The starting design is an antibody Fv that sits across helix, strand and loop surfaces of its target, a bacterial RNA-binding protein (possibly one domain of it).

Target sequence: MVELEKVLLNLVTPMVEEANSLDVRQMPSLNENEIILYVYAKSEDVARLIGRQGSMASALRQMMSIASRIEDKKITIKFETLTL

Starting design: VH: QVQLVQSGAEVKKPGSSVKVSCKASGYTFTDSAVHWVRQAPGQGLEWIGYIIPGEDFTEYNQNFKDKATITADESTNTAYMELSSLRSEDTAFYFCARSEKDDIYWGQGTTVTVSS VL: DIQLTQSPSSLSASVGDRVTMSCKSSQSLLLYTYSENVVAWYQQKPGKAPKLLIYWGDTLQSGVPSRFSGSGSGTDFTLTISSLQPEDIATYYCHQGMGQATFGGGTKLEIK

Modelled complex:
């Protein structure tokens, strides 16, 4: 749990301009088959982290699945801008 | 500077749909989220979702996943929100908004009225 | 989902009064990395779009009068107006961005 947050934080930190506004937290899910990780960043950095057609976001999700070796659970990464 | 100009008021019948536009200017449209927020008469604010136009990426409030569809057209710098299967409780003021640095820029709002 | 409960729902005060209003969250809004709370306060005047006053719980937005301040941490947050002015007639909303973004129900402020 805590390690997943840290792993994702380490993956995204070099991709952002405003690292002091960046954080990652696992949030509760009603679906026991799902792990939800929220990435908080400023809007411009969120766009950078998602990439064209979500290509970067998809790559991040795949890396998290491999690195965590979580079986039978879907990893969902959500991006939130800090002020809206 | 940054402006978000929304389409005009709409009066619709239950069961129909509506598409509200939000034309952006004064910034690079593709680089940040355009959010949609609604406010029913005499009620508080509800976040609907956002789109990252250049990434064609959307996130929705769980309560609006089957109600709203958010899209963007990069060629016209315009975000859209379509509401389907309208009901009277969808009567509200609808805002688009864009987060920029440490501020938020709002559209002027669009009234959608759903009545028999 | 993270619920925000604002109180009171309405408030009446005189010009010059110190005004406080509360926002309580069902879950902690404190981020680990920088000890920042993902809480914003918005002012909305009738017929207008909301205006951002406070972000990160206690950071005053540029151009907002210094009589406005935010405080609190974790689950309990307060917006304070140190000396109420006539132009402060508005409804005030708290907002959280920790999970799926939500707004509180608002506090309607009126001048006696």
């Amino acid at each position: 749990m805590v390690e997943l947050e840290k792993v994702l934080l380490n993956l995204v930190t070099p991709m952002v301009e405003e690292a002091n506004s960046l954080d990652v937290r696992q949030m509760p899910s009603l679906n026991e088959n799902e792990i939800i990780l929220y990435v908080y960043a400023k809007s411009e950095d969120v766009a950078r982290l998602i990439g064209r057609q979500g290509s970067m976001a998809s790559a991040l999700r795949q890396m998290m699945s491999i690195a965590s070796r979580i079986e039978d659970k879907k990893i969902t990464i959500k991006f939130e801008t800090l002020t809206l | 500077q940054v402006q978000l100009v929304q389409s005009g008021a709409e009066v619709k019948k239950p069961g129909s749909s509506v598409k509200v536009s939000c034309k952006a200017s004064g910034y690079t449209f593709t680089d940040s989220a355009v959010h949609w927020v609604r406010q029913a008469p005499g009620q508080g604010l509800e976040w609907i979702g956002y789109i990252i136009p250049g990434e064609d990426f959307t996130e929705y409030n769980q309560n609006f996943k089957d109600k709203a569809t958010i899209t963007a057209d990069e060629s016209t710098n315009t975000a859209y929100m379509e509401l389907s299967s309208l009901r009277s409780e969808d009567t509200a003021f609808y805002f688009c908004a864009r987060s920029e640095k440490d501020d938020i820029y709002w559209g002027q709002g669009t009234t959608v009225t759903v009545s028999s | 989902d993270i619920q925000l409960t604002q109180s009171p729902s309405s408030l009446s005060a005189s010009v010059g009064d110190r005004v406080t209003m509360s926002c309580k969250s069902s879950q902690s809004l404190l981020l680990y990395t920088y000890s920042e709370n993902v809480v914003a306060w918005y002012q909305q005047k009738p017929g207008k779009a909301p205006k951002l006053l406070i972000y990160w719980g206690d950071t005053l937005q540029s151009g907002v009068p210094s009589r406005f301040s935010g405080s609190g941490s974790g689950t309990d947050f307060t917006l304070t107006i140190s000396s109420l002015q006539p132009e402060d007639i508005a409804t005030y909303y708290c907002h959280q961005g920790m999970g799926q973004a939500t707004f509180g129900g608002g506090t309607k402020l009126e001048i006696k």

Heavy-chain CDR-H2 lies against the target helix carrying Ala47 and Ile50, while light-chain CDR-L1 follows the target from Ala19 to Arg25. The target's last residues, Thr83 and Leu84, tuck between the antibody chains.

All structures and outcomes here are computed, with no experiment behind them. Numbering is sequential along each chain, and residues without a chain label belong to the target. Each mutant is made from the best design so far, the incumbent, and compared with it.

## Mutant 1

Q: Heavy-chain Tyr50 hydrogen-bonds to the Phe79 backbone, heavy-chain Ile104 touches Thr83 and Leu84, and light-chain Tyr32 contacts Glu5, Asp23 and Arg25. What follows from heavy-chain Y50D + I104Y with light-chain Y32D?

A: The mutant ranks worse, so the starting design stays. No reliable pose emerges, leaving no contacts to explain the result.

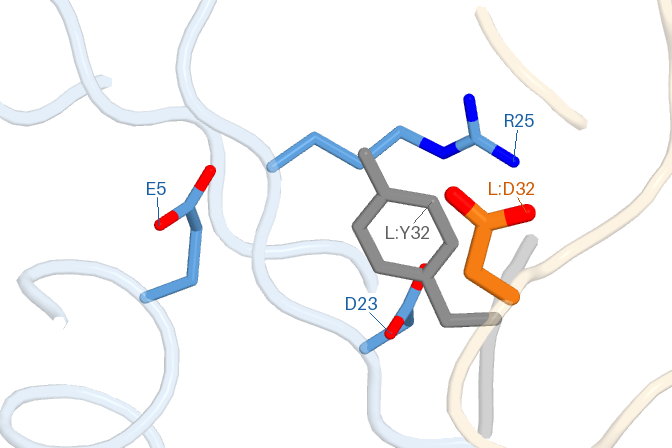
Light-chain Y32D is shown with the old side chain gray, the new one orange, and target Glu5, Asp23 and Arg25 blue. Each close-up shows one of several predicted models, with close polar atoms joined by dashes; only those that persist from model to model count as bonds in the text.

## Mutant 2

Q: Light-chain Met98 rests on Arg25, Met27 and Tyr40, while light-chain Ala101 grazes Leu84. How does light-chain M98F + A101P fare?

A: Predicted affinity rises, and both mutations are carried forward. Phenylalanine lies against Arg25 and Met27 and keeps a backbone hydrogen bond to Tyr40, while proline meets Glu80 and Leu84. A snugger fit around the target's tail may help, though neither mutation is tested alone.

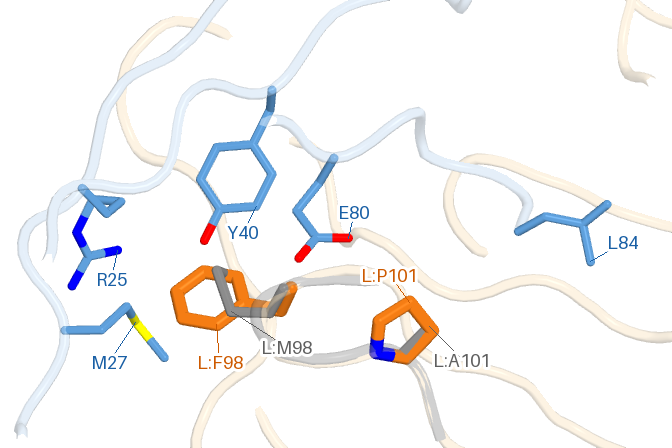
Light-chain M98F + A101P appears with target Arg25, Met27, Tyr40, Glu80 and Leu84.

## Mutant 3

Q: Heavy-chain Phe57 covers Ile50 and Phe79, and heavy-chain Glu100 hardly reaches Glu44. What does heavy-chain F57L + E100T do?

A: It is disfavored by the calculation and dropped. Its placement is uncertain, so it is only a guess that leucine covers the hydrophobic patch less well than a ring.

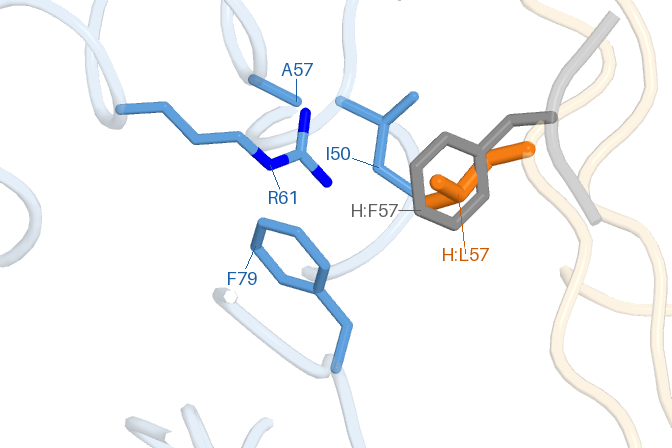
Heavy-chain F57L is overlaid on the earlier pose, beside target Ile50 and Phe79.

## Mutant 4

Q: Heavy-chain Gly54 hydrogen-bonds through its backbone to Arg52, heavy-chain Glu55 touches Ile50 and Gly51 and bonds to the backbone just beyond, and heavy-chain Ser99 brushes Ser43, Glu44 and Thr83. What about heavy-chain G54W + E55V + S99Q?

A: This mutant ranks far better and becomes the incumbent. The pose shifts, with tryptophan against Ala47 and Arg52, and valine against Ala47, Ile50 and Gly51. Glutamine contacts Thr83 and Leu84 and hydrogen-bonds to the latter's backbone. Nonpolar cover for the helix and a longer polar reach to the tail plausibly outweigh the glutamate's lost bonds.

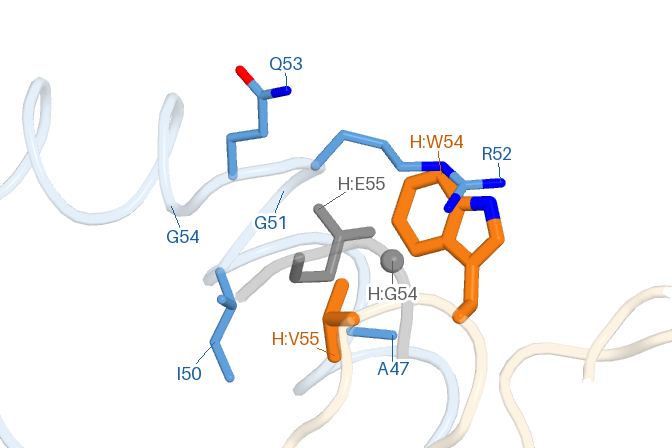
Heavy-chain G54W + E55V is drawn with target Ala47, Ile50, Gly51 and Arg52.

## Mutant 5

Q: Heavy-chain Asp31 sits against the similarly charged Glu44, heavy-chain Trp54 against Ala47 and Arg52, and light-chain Tyr34 against Ala19 and Asn20. How does heavy-chain D31K + W54Y with light-chain Y34N compare?

A: The set is predicted to improve binding and is kept. Lysine touches Glu44 and Ala47, tyrosine retains Arg52, and asparagine hydrogen-bonds to the Asn20 backbone. Relieving repulsion at Glu44 may contribute, although the lysine now lies near the positive Arg48.

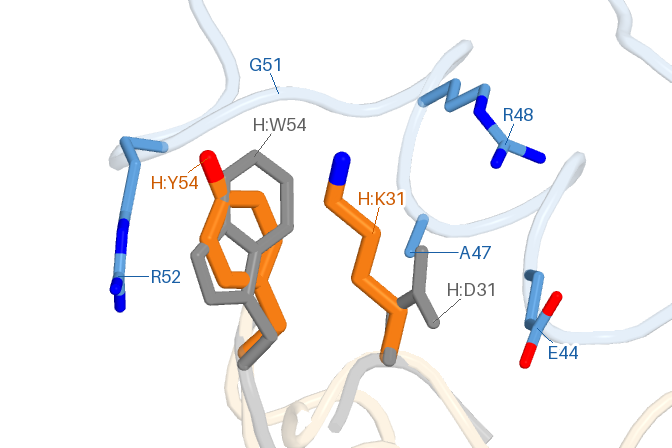
Heavy-chain D31K + W54Y appears beside target Glu44, Ala47, Arg48 and Arg52.

## Mutant 6

Q: Heavy-chain Lys101 skims Glu44 and Leu84, while light-chain Thr33 hydrogen-bonds with Asn20, Leu22 and Asp23. What comes of heavy-chain K101H with light-chain T33N?

A: Predicted affinity is about unchanged, and the incumbent stays. Histidine bonds to Glu18 and, through its backbone, Glu44. Asparagine bonds to the Ala19 and Leu22 backbone, perhaps trading one polar network for a comparable one.

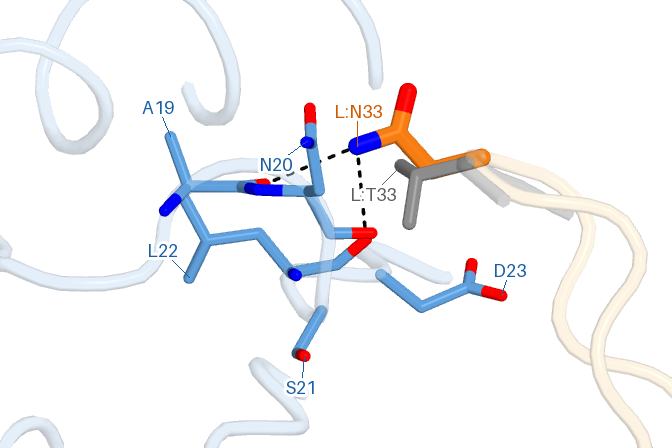
Light-chain T33N is shown along target Ala19 through Asp23.

## Mutant 7

Q: Heavy-chain Thr28 has no lasting target contact, heavy-chain Val55 covers Ala47, Ile50 and Gly51, and light-chain Tyr32 engages Asp23 and Arg25. Where does heavy-chain T28I + V55P with light-chain Y32E rank?

A: It ranks far worse. Isoleucine stays clear of the target, proline misses Gly51, and glutamate only grazes Asp23. Arg52 loses its hydrogen bond from heavy-chain Tyr54 and its salt bridge with heavy-chain Glu74. Proline may distort CDR-H2, and Asp23 may repel the glutamate.

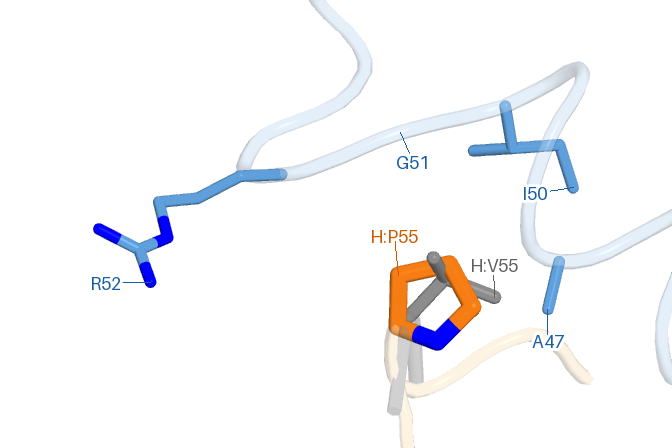
Heavy-chain V55P is drawn with target Ala47, Ile50, Gly51 and Arg52.

## Mutant 8

Q: Light-chain Ala40 brushes Leu84, light-chain Gly97 pairs backbone to backbone with Thr83, and light-chain Pro101 leans on Thr83. What does light-chain A40Q + G97R + P101N do?

A: Predicted affinity falls sharply. Arginine gains a salt bridge with Glu80 and a bond to the Thr81 backbone, but the Thr83 pairing disappears, and glutamine and asparagine scarcely reach the tail. Heavy-chain Gln99 also loses its Leu84 hydrogen bond. The new contacts apparently cannot compensate for unseating the tail.

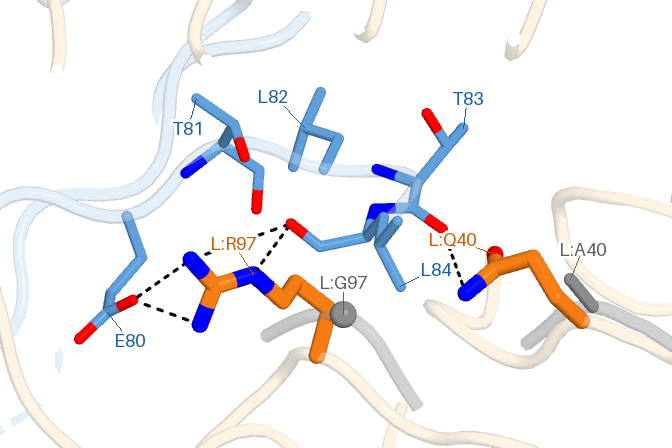
Light-chain A40Q + G97R appears with target Glu80 through Leu84, the old binder overlaid on the new pose.

## Mutant 9

Q: Heavy-chain Gln99 holds Thr83 and Leu84, light-chain Thr33 bonds with Asn20, Leu22 and Asp23, and light-chain Ala40 just reaches Leu84. What about heavy-chain Q99L with light-chain T33K + A40V?

A: This is expected to be a much weaker binder. Leucine and valine both touch Leu84, while lysine keeps only Asn20. The hydrogen bonds of the old glutamine and threonine vanish, suggesting that packing alone is a poor substitute.

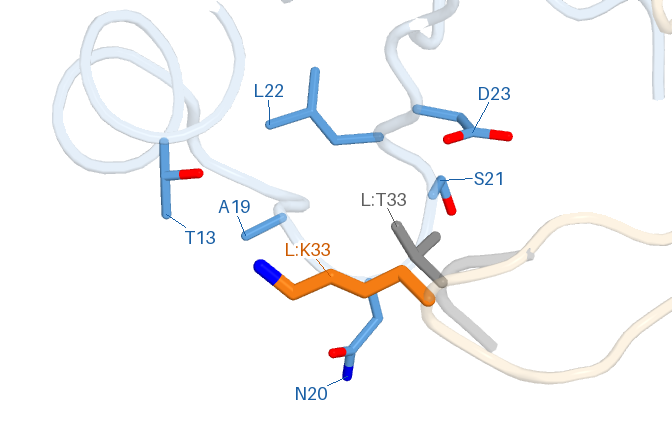
Light-chain T33K is shown near target Asn20, Leu22 and Asp23.

## Mutant 10

Q: Heavy-chain Ser32 hydrogen-bonds to Glu44, and light-chain Asn34 to the Asn20 backbone. How does heavy-chain S32Y with light-chain N34L fare?

A: The pair is strongly disfavored by the calculation. Tyrosine still bonds to Glu44, and leucine spreads from Asn20 to Asp23, exchanging the Asn20 bond for a backbone bond to Asp23. Contacts are both gained and lost elsewhere, and they do not readily explain so large a drop.

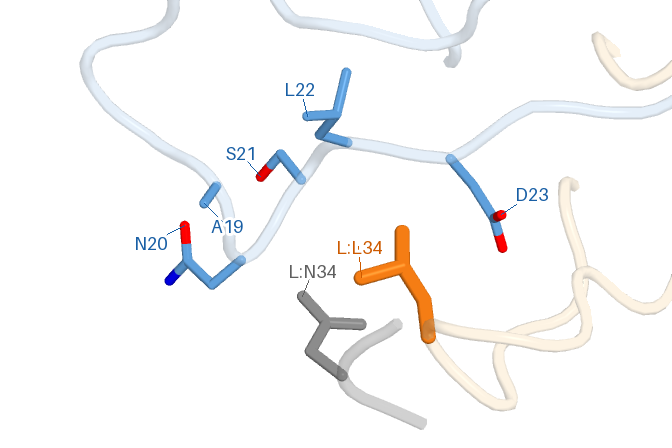
Light-chain N34L is drawn along target Ala19 through Asp23.

## Mutant 11

Q: Heavy-chain Lys101 grazes Glu44 and Leu84, light-chain Thr33 bonds to the Asn20 and Leu22 backbone, and light-chain Phe98 contacts Arg25, Tyr40 and Leu82. What follows from heavy-chain K101H with light-chain T33F + F98M?

A: The combination is predicted to impair binding. Histidine makes a backbone bond to Glu44, the new phenylalanine reaches Glu5, Lys6 and Leu9, and methionine misses Leu82. Since the histidine also appears in the neutral mutant 6, the lost threonine bonds or Leu82 contact are likelier causes.

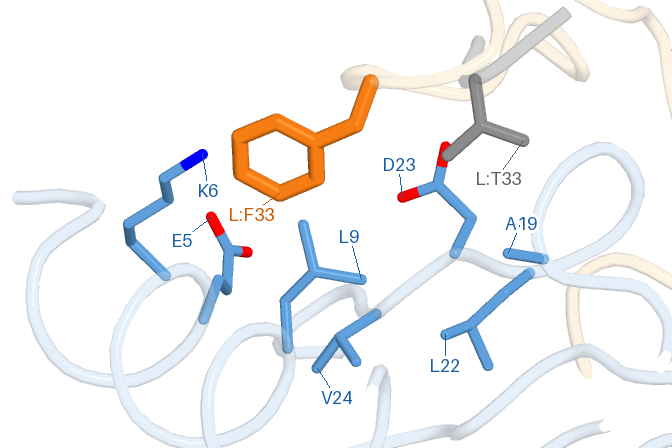
Light-chain T33F appears with target Glu5, Lys6, Leu9 and Asp23.

## Mutant 12

Q: Heavy-chain Tyr54 engages Arg52, light-chain Tyr32 lies on Asp23 and Arg25, and light-chain His95 touches Thr83 and bonds to the Leu84 backbone. How does heavy-chain Y54Q with light-chain Y32V + H95T compare?

A: It ranks worse. Glutamine touches Arg52 without the former backbone bond, valine makes no lasting contact, and threonine hardly reaches Leu84. Removing these rings probably loosens several patches at once.

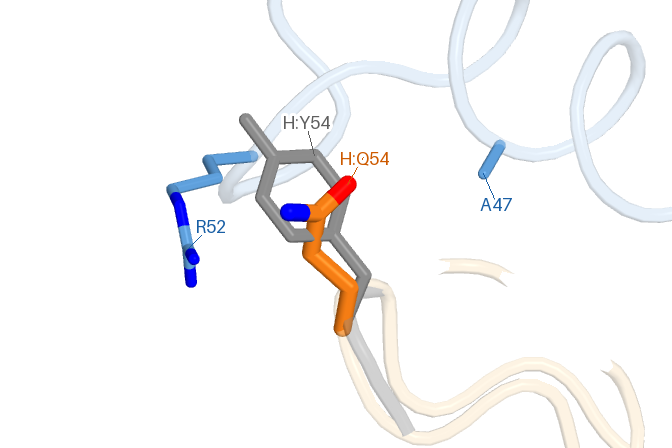
Heavy-chain Y54Q is shown beside target Ala47 and Arg52.

## Mutant 13

Q: Heavy-chain Val55 meets Ala47, Ile50 and Gly51, light-chain Leu31 meets Ser21, Asp23 and Leu82, and light-chain Asn34 bonds to Asn20. What comes of heavy-chain V55W with light-chain L31H + N34H?

A: Predicted affinity falls steeply. Larger rings might crowd these sites, but there is no dependable pose against which to check that idea.

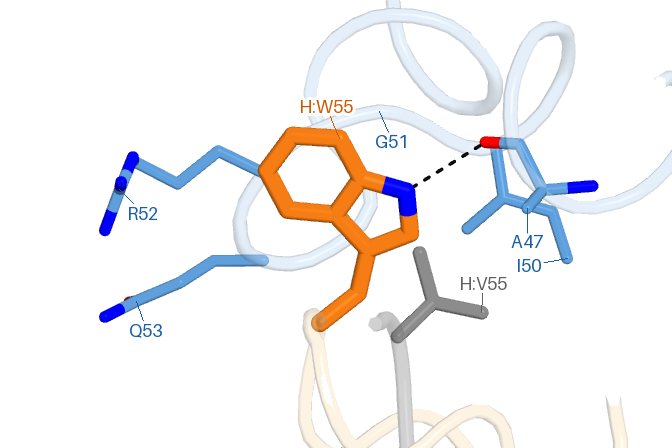
Heavy-chain V55W is drawn with target Ala47, Ile50, Gly51 and Arg52.

## Mutant 14

Q: Heavy-chain Lys31 touches Glu44 and Ala47 near Arg48, heavy-chain Ser32 bonds to Glu44, and light-chain Tyr32 engages Asp23 and Arg25. What does heavy-chain K31F + S32N with light-chain Y32P do?

A: A weaker binder is expected. Phenylalanine covers Glu44, Ala47 and Arg48, and asparagine preserves the Glu44 bond. Proline, which has no backbone NH, loses the Asp23 hydrogen bond and most of the packing, making it a plausible cause.

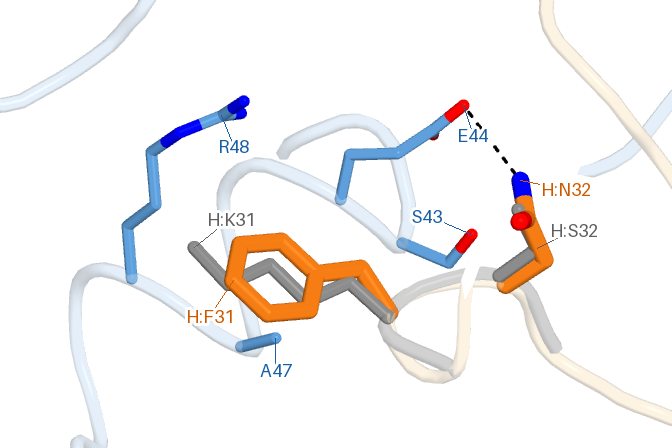
Heavy-chain K31F + S32N appears with target Ser43, Glu44, Ala47 and Arg48.

## Mutant 15

Q: Heavy-chain Ile52 rests on Ser43 and Val46, light-chain Leu31 spans Ser21, Asp23 and Leu82, and light-chain Val38 skims Leu82 and Thr83. How does heavy-chain I52L with light-chain L31V + V38A fare?

A: It is predicted to impair binding greatly. The new leucine keeps the same partners, but valine retains only Leu82 and alanine has no steady contact. The shorter side chains probably leave gaps beneath CDR-L1.

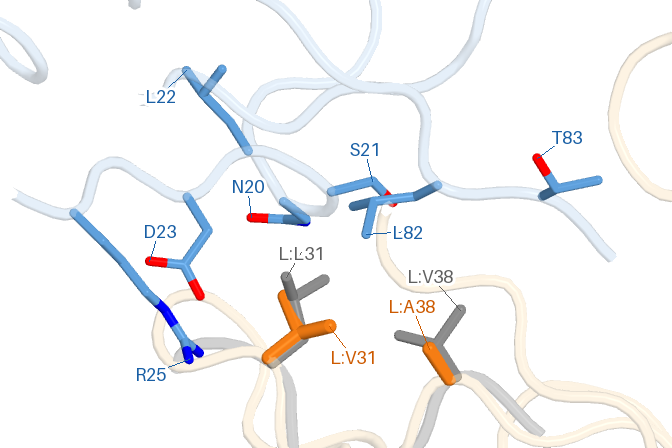
Light-chain L31V + V38A is shown with target Ser21, Asp23, Leu82 and Thr83.

## What this target wants

Mutant 5 is the overall best and ranks far better than the start. It carries heavy-chain D31K + G54Y + E55V + S99Q and light-chain Y34N + M98F + A101P.

Final design: VH: QVQLVQSGAEVKKPGSSVKVSCKASGYTFTKSAVHWVRQAPGQGLEWIGYIIPYVDFTEYNQNFKDKATITADESTNTAYMELSSLRSEDTAFYFCARQEKDDIYWGQGTTVTVSS VL: DIQLTQSPSSLSASVGDRVTMSCKSSQSLLLYTNSENVVAWYQQKPGKAPKLLIYWGDTLQSGVPSRFSGSGSGTDFTLTISSLQPEDIATYYCHQGFGQPTFGGGTKLEIK

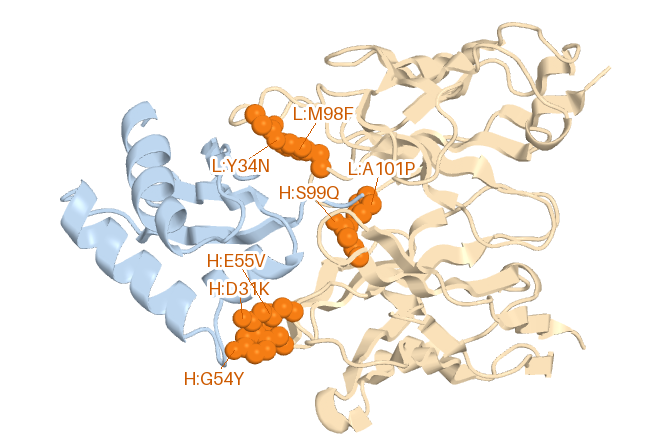
The final complex has the target in pale blue, the binder in pale orange, and side chains that differ from the start as orange spheres.

Because the mutations come in groups, preferences at single positions are inferences. Around the target helix, the predictions favor compact, nonpolar heavy-chain Val55, flanked by aromatic heavy-chain Tyr54 on Arg52 and heavy-chain Phe57 on Ile50 and Phe79. Near Glu44, they favor lysine over aspartate at heavy-chain position 31.

At the tail, they favor side chains that can hydrogen-bond to the Leu84 backbone, as heavy-chain Gln99 and light-chain His95 do. Light-chain Gly97 supplies backbone pairing, with rings at light-chain positions 98 and 101 for packing. Along Asn20 to Arg25, they favor leucine and tyrosine at light-chain positions 31 and 32, followed by small polar residues at 33 and 34.

The predictions disfavor sets that replace light-chain Tyr32, put proline or tryptophan at heavy-chain position 55, shorten well-packed side chains, or give up hydrogen bonds to the target backbone for extra bulk or charge.